Client: The target is the copper chaperone PCu(A)C from Actinomycetota: MRKYSVTALSLAIALSITGCAAGANSPTANTKQVTDGVEAKIVDHGSDVTVTGLLLVAQPDGSAVLVATMVNAAAEQEDLLAIAAGQVMGTLSETSLPMLQNQPLRFSGDTANAKAFFIGLNILPGNRVPVKIFFSRAGEMTLDALVVEQSGIYSGVVA

The starting nanobody, numbered sequentially like the target, is: QVQLQESGGGLVQPGGSLRLSCAASGFTISSVTMYWVRQAPGEGREWVSVIGSIGDRTYYADSVKGRFTIARDNVKNTLYLLMDSLKSDDTAVYYCAALIKEPGSPFPINHWGQGTQVTVSS

The predicted pose of the binder on its target:
Amino acid sequence: MRKYSVTALSLAIALSITGCAAGANSPTANTKQVTDGVEAKIVDHGSDVTVTGLLLVAQPDGSAVLVATMVNAAAEQEDLLAIAAGQVMGTLSETSLPMLQNQPLRFSGDTANAKAFFIGLNILPGNRVPVKIFFSRAGEMTLDALVVEQSGIYSGVVA
Amino acid sequence: QVQLQESGGGLVQPGGSLRLSCAASGFTISSVTMYWVRQAPGEGREWVSVIGSIGDRTYYADSVKGRFTIARDNVKNTLYLLMDSLKSDDTAVYYCAALIKEPGSPFPINHWGQGTQVTVSS
Repeated sequence: MRKYSVTALSLAIALSITGCAAGANSPTANTKQVTDGVEAKIVDHGSDVTVTGLLLVAQPDGSAVLVATMVNAAAEQEDLLAIAAGQVMGTLSETSLPMLQNQPLRFSGDTANAKAFFIGLNILPGNRVPVKIFFSRAGEMTLDALVVEQSGIYSGVVA
Repeated sequence: QVQLQESGGGLVQPGGSLRLSCAASGFTISSVTMYWVRQAPGEGREWVSVIGSIGDRTYYADSVKGRFTIARDNVKNTLYLLMDSLKSDDTAVYYCAALIKEPGSPFPINHWGQGTQVTVSS
């Protein structure tokens, strides 16, 4: 029996400008970084896996690059065995990726320690695609990922 | 040299069964995650099934769950896809694939067989 939740977070802009006339807006309530990523969790029969901030960055050649953080909170080692986006099986930076307790897999940013990308996905930015993640212990997790353009904060996201 | 050779395809009527084989050489199939993918005429490649290198976990695309079974025989170094309750939508070339890390590459590289044709026709 598996439990997981999928959460898409979209927050209004945090830009506080001349707001004295507008009065009611709180910049603090609007300062959270807007995220297009989705999240899900499996807590079941000794497994405890959380995936956060998951999205795909479209590449000029039609491939896509995974952005996500994955954490195993259980004492027993988890492994990321494979990942698929839509109909496409992804390429991982290793044949499998170990997930020791509370040692995240990070697929983007300066602290990235893993890569995943999907050759020939050909999904345009603005669309969503189901992403399936296959773990050795926790089983299968599915998230409805947004595909975003390789621009702005994602301009450096490459395969 | 890594090589994958698929066999066992053919013509079958709807509701029929086939067993595909993928003979592997140059690596041990139990040490890597392996896949079946298929490509129907005029369509892109579509993953069908995955068998993990760790924990003997198997996974299936929604379109084939309950009808297909992936398995491997470590003695024969051979991957199988057992296909039951075949439908016309299953008509495709089926490929066996493995992600294998080669020296000098930052990533495992997909190795593919030549494919075997499965045709489901009434």

Consultant: Every structure and effect here comes from a computed prediction, with nothing measured in a lab.

Client: The first mutant carries S31→T and I54→V. Binder S31 has no steady contact, while I54 in CDR2 rests against target D79, L81 and S136. What happens?

Consultant: The pair is predicted to be helpful and becomes the parent sequence. V54 keeps those partners, T31 grazes target T95, and binder L99 now meets target T91. The smaller valine may fit more easily, but either substitution could be responsible.

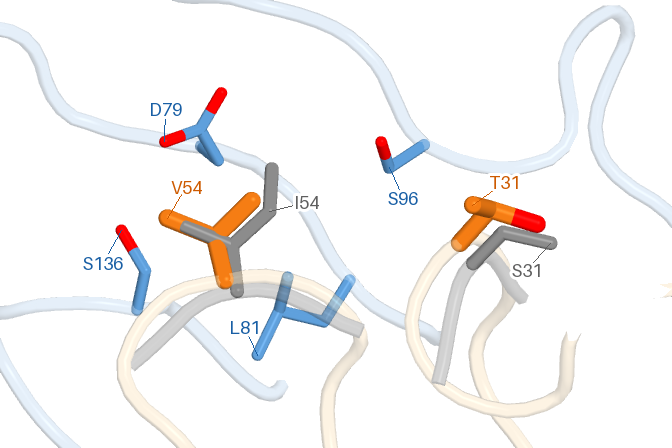
I54→V and S31→T near target D79, L81, S96 and S136, with old side chains gray, new ones orange and target residues blue. Each close-up shows one of several predicted models, with close polar atoms joined by dashes; the text goes by what most predictions agree on, which may be fewer bonds.

Client: Next come T31→S, T33→I, V54→I and D56→G. Two are reversions; binder T33 in CDR1 hydrogen-bonds to the target's L81 backbone, and D56 has no steady partner.

Consultant: The calculation strongly disfavors this mutant. I33 lies against target L81 and A82, but its side chain cannot hydrogen-bond. I54 misses target S136, and binder Y59 loses its bond to target G139. The lost polar contacts may explain the drop.

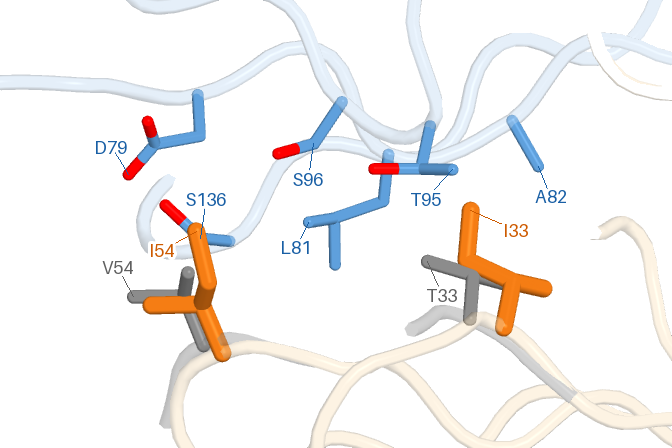
V54→I and T33→I near target D79, L81, A82 and S136.

Client: What about T33→I, G52→F, V54→W and F107→Q? Binder T33, G52 and V54 all reach target L81, G52 only faintly, while F107 in CDR3 contacts target S93, K115 and F117.

Consultant: They are predicted to be very harmful together, and no reliable placement emerges. Bulky rings may crowd the area around target L81.

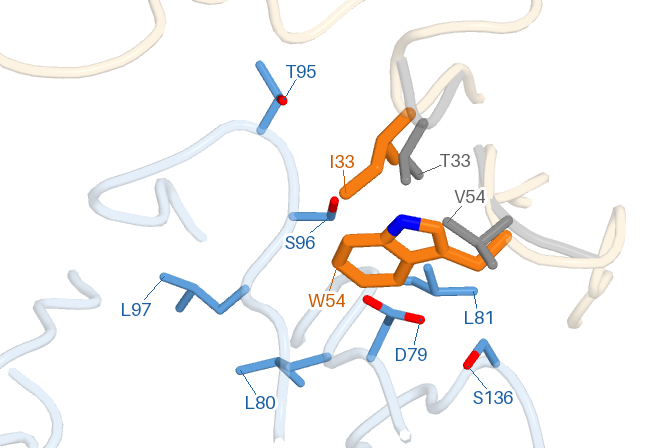
V54→W and T33→I, overlaid on the parent's pose, near target D79, L81 and S136.

Client: And T33→K, G52→Y, L99→Y and P108→A? Binder T33 and G52 adjoin target L81. In CDR3, L99 touches target T91, and P108 lies along target L92 through T95.

Consultant: This set is heavily disfavored. Without a trustworthy model of the complex, crowding by the larger side chains is only a guess.

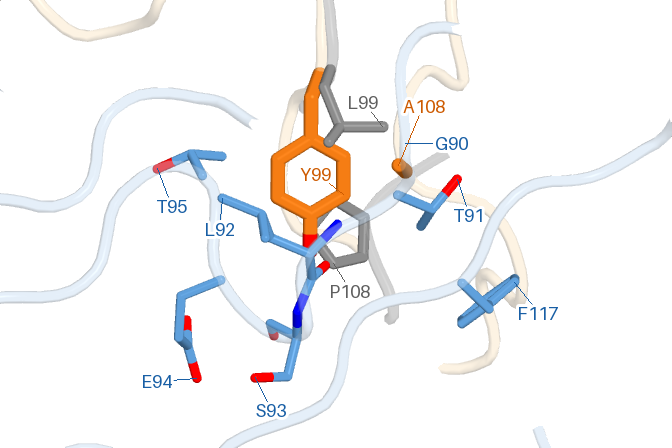
P108→A and L99→Y, overlaid on the parent's pose, beside target G90 through T95.

Client: What does L99→Q do alone, replacing the leucine against target T91?

Consultant: It is strongly favored by the calculation and joins the parent sequence. Q99 hydrogen-bonds to the backbone of target G90. This spot apparently offers an accessible backbone group, which an amide can satisfy and leucine's hydrocarbon cannot.

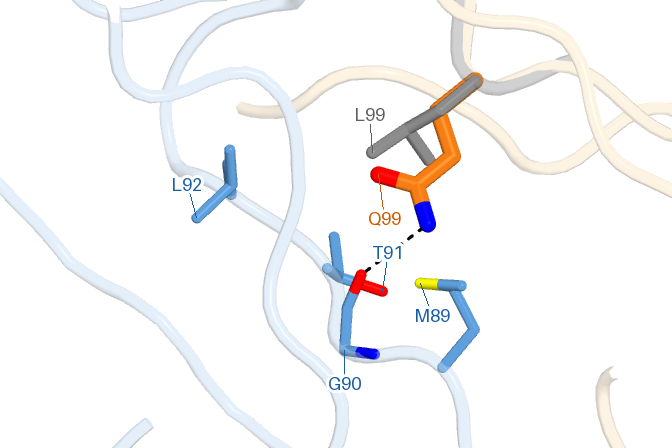
L99→Q beside target M89, G90, T91 and L92.

Client: Now take V54→I, Q99→G, P108→T and N110→Q. Binder V54 touches target D79 and S136, Q99 bonds to target G90, P108 follows target L92 through T95, and N110 brushes target T91.

Consultant: The combination is predicted to be very harmful, leaving the binder's position uncertain. Glycine cannot make glutamine's side-chain bond and may loosen CDR3, though its share of the damage is unknown.

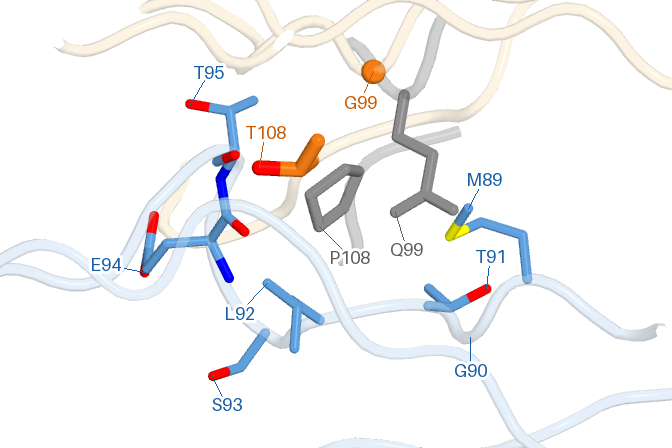
P108→T and Q99→G, overlaid on the parent's pose, beside target M89 through T95.

Client: How does F107→A fare? That ring sits against target S93, K115 and F117.

Consultant: It is predicted to be harmless, with no real gain, so the parent sequence keeps F107. A107 only grazes target S93, which suggests that the ring contributes little despite its contacts.

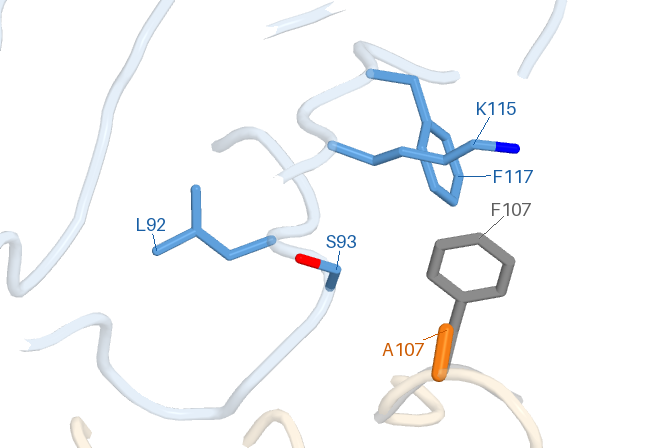
F107→A near target S93, K115 and F117.

Client: What of T33→Q with Q99→H? The old residues hydrogen-bond to the target backbone at L81 and G90, respectively.

Consultant: The calculation disfavors them by a wide margin. Q33 merely skims target L81, A82, M89 and T95, while H99 leans on target T91. Both bonds disappear, so polarity alone seems insufficient: length and geometry probably matter too.

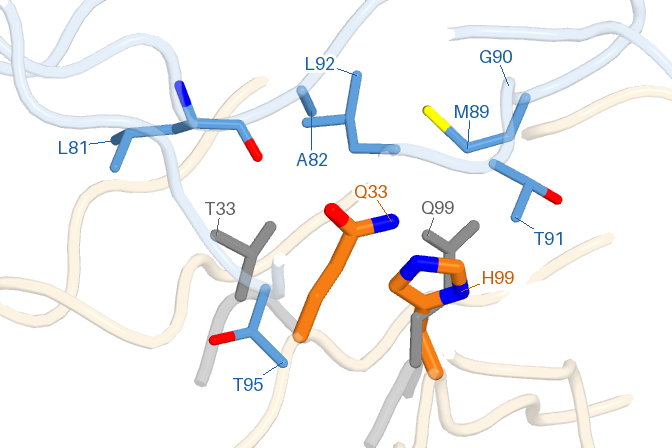
Q99→H and T33→Q near target L81, A82, G90 and T91.

Client: Consider Y35→V, Y59→M, Q99→T and K101→N. Binder Y35 touches target M89, Q99 bonds to target G90, and K101 forms a salt bridge with target E94. Y59 in CDR2 lies against target F134, G139 and E140, bonding to the F135 and G139 backbones.

Consultant: This mutant is predicted to be harmful. V35 still reaches target M89, and M59 contacts target K132, F134 and E140. However, the backbone bonds from 59 and 99 vanish, as does the salt bridge from 101. Any of those losses could contribute.

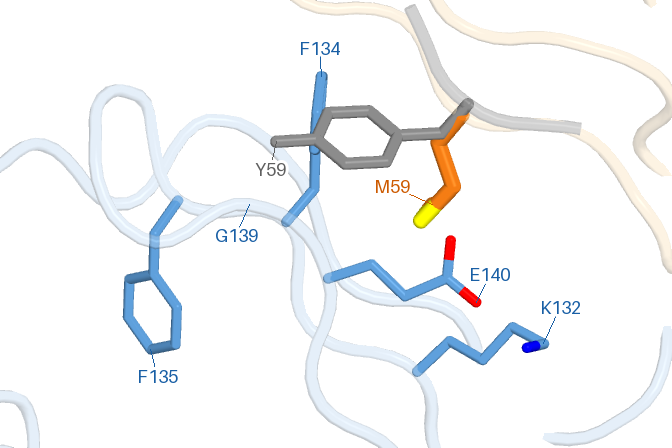
Y59→M among target K132, F134, F135, G139 and E140.

Client: Suppose the substitutions are Y59→H and F107→M, changing the rings against target F134 and F117, respectively.

Consultant: That pair is strongly disfavored. H59 retains tyrosine's packing but lacks its backbone bonds, and M107 still touches target S93 and F117. Since alanine is tolerated at 107, the missing bonds at 59 are the likelier cause.

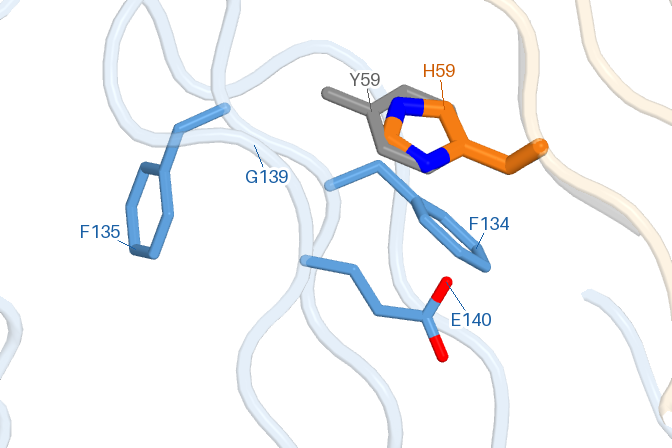
Y59→H beside target F134, F135, G139 and E140.

Client: And V54→I with Y59→R? The valine contacts target D79 and S136, and the tyrosine bonds to target F135 and G139.

Consultant: They are predicted to be very harmful, with no dependable arrangement of the chains. Flexible, charged arginine may be a poor substitute for a rigid ring presenting a hydroxyl, although this mutant does not isolate it.

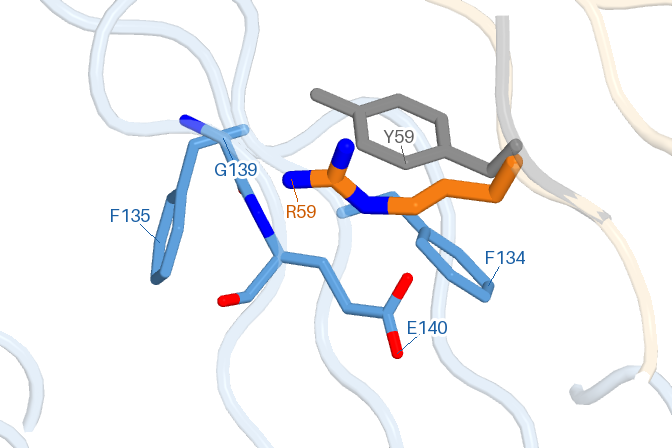
Y59→R, overlaid on the parent's pose, near target F134, F135, G139 and E140.

Client: What happens with V54→N and R57→Q in CDR2? Both old residues touch target S136; V54 also meets target D79, and R57 bonds to the target's R137 backbone.

Consultant: The calculation strongly disfavors the change. The binder shifts, N54 has no steady partner, and Q57 settles against target D79 and S136. Binder T33 and W47 lose their bonds to target L81 and G86, so the original pair may help position the wider interface.

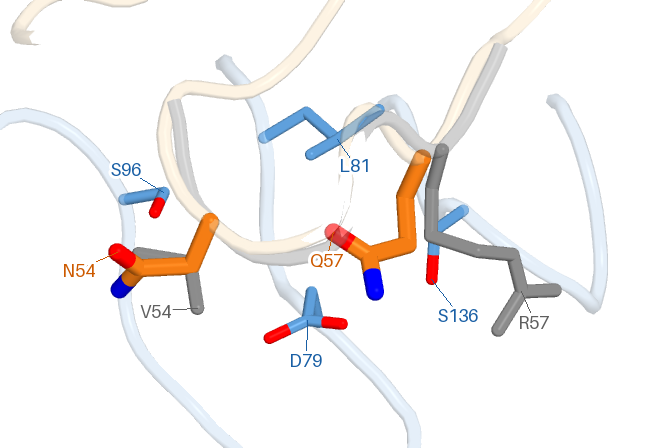
R57→Q and V54→N near target D79, L81 and S136, with the parent overlaid on the mutant's pose.

Client: Next are V32→A, I100→V, F107→A and P108→T. Binder V32 has no steady contact, I100 brushes target T95, F107 meets target S93, K115 and F117, and P108 lines target L92 through T95.

Consultant: This mutant is favored and becomes the parent sequence. T108 bonds to the target's L92 backbone through both its side chain and its own backbone. A107 touches target F117, A32 grazes target T95, and V100 has no steady partner. Binder T33 switches its bond from target L81 to T95. Threonine supplies a hydroxyl and a backbone NH that proline lacks, a plausible benefit, though the credit belongs to the set.

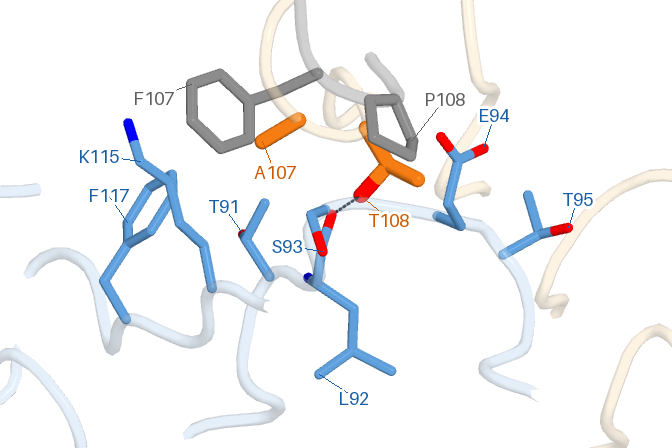
P108→T and F107→A near target L92 through T95, K115 and F117.

Client: What about P106→I? That CDR3 proline lightly touches target S93 and K115.

Consultant: It is predicted to be neutral, so P106 stays. I106 makes fuller contact with target K115, which apparently adds little.

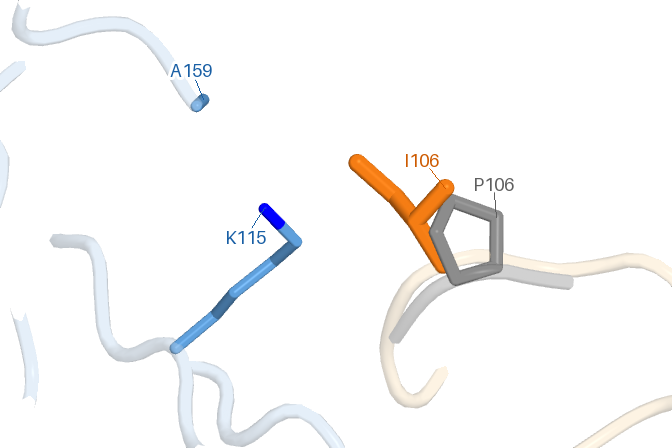
P106→I near target K115 and A159.

Client: How about V50→I, R57→Y, Y59→V and A107→D? Binder V50 contacts target M89 and F134, R57 now bonds to target S136, Y59 bonds to target F135 and G139, and A107 touches target F117.

Consultant: The set is heavily disfavored, and the binder cannot be placed with confidence. Removing the hydrogen-bonding groups of R57 and Y59, or putting a charge beside target F117, could be responsible.

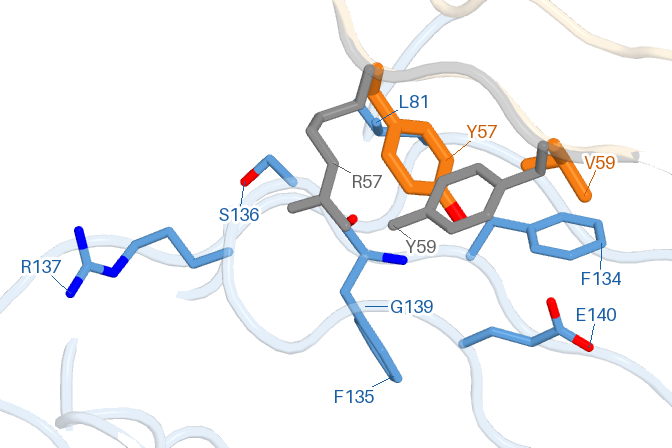
R57→Y and Y59→V, overlaid on the parent's pose, near target F134, F135, S136 and G139.

Client: Which design comes out best overall?

Consultant: It carries S31→T, V32→A, I54→V, L99→Q, I100→V, F107→A and P108→T, and the calculation strongly favors it over the start: QVQLQESGGGLVQPGGSLRLSCAASGFTISTATMYWVRQAPGEGREWVSVIGSVGDRTYYADSVKGRFTIARDNVKNTLYLLMDSLKSDDTAVYYCAAQVKEPGSPATINHWGQGTQVTVSS

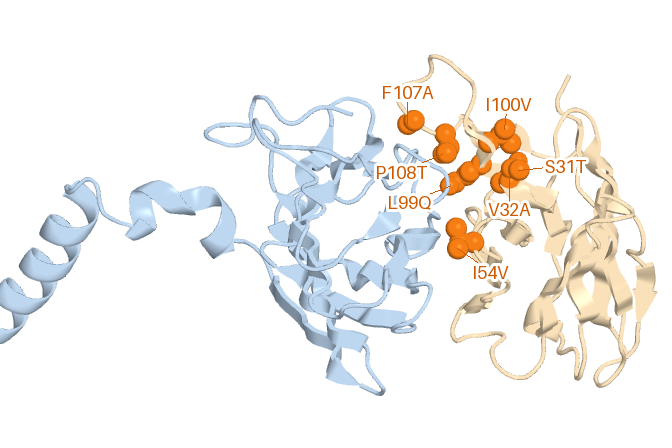
The whole final complex, with the target pale blue, the binder pale orange and side chains that differ from the start as orange spheres.

Client: What does this target want from a binder?

Consultant: The predictions favor side chains shaped to hydrogen-bond with the target's backbone. Binder Q99, reaching target G90, is the clearest case. Tyrosine at 59 and threonine at 33 and 108 fit the same pattern, though their evidence comes from combined substitutions. Compact V54 alongside R57 appears to suit the patch around target L81 and S136.

The modelled interface also has a hydrophobic center, where binder Y35, V50 and framework W47 gather around target M89, with the latter two reaching target F134. Binder D62, K65 and K101 form salt bridges with target K132, E140 and E94, respectively, though none of these contacts is tested alone.

Binder positions 106 and 107 look more forgiving, and 107 needs no ring. The predictions argue against combinations that add bulk at binder 33, 52 and 54, and against giving up backbone hydrogen bonds at 59 or 99 for packing alone.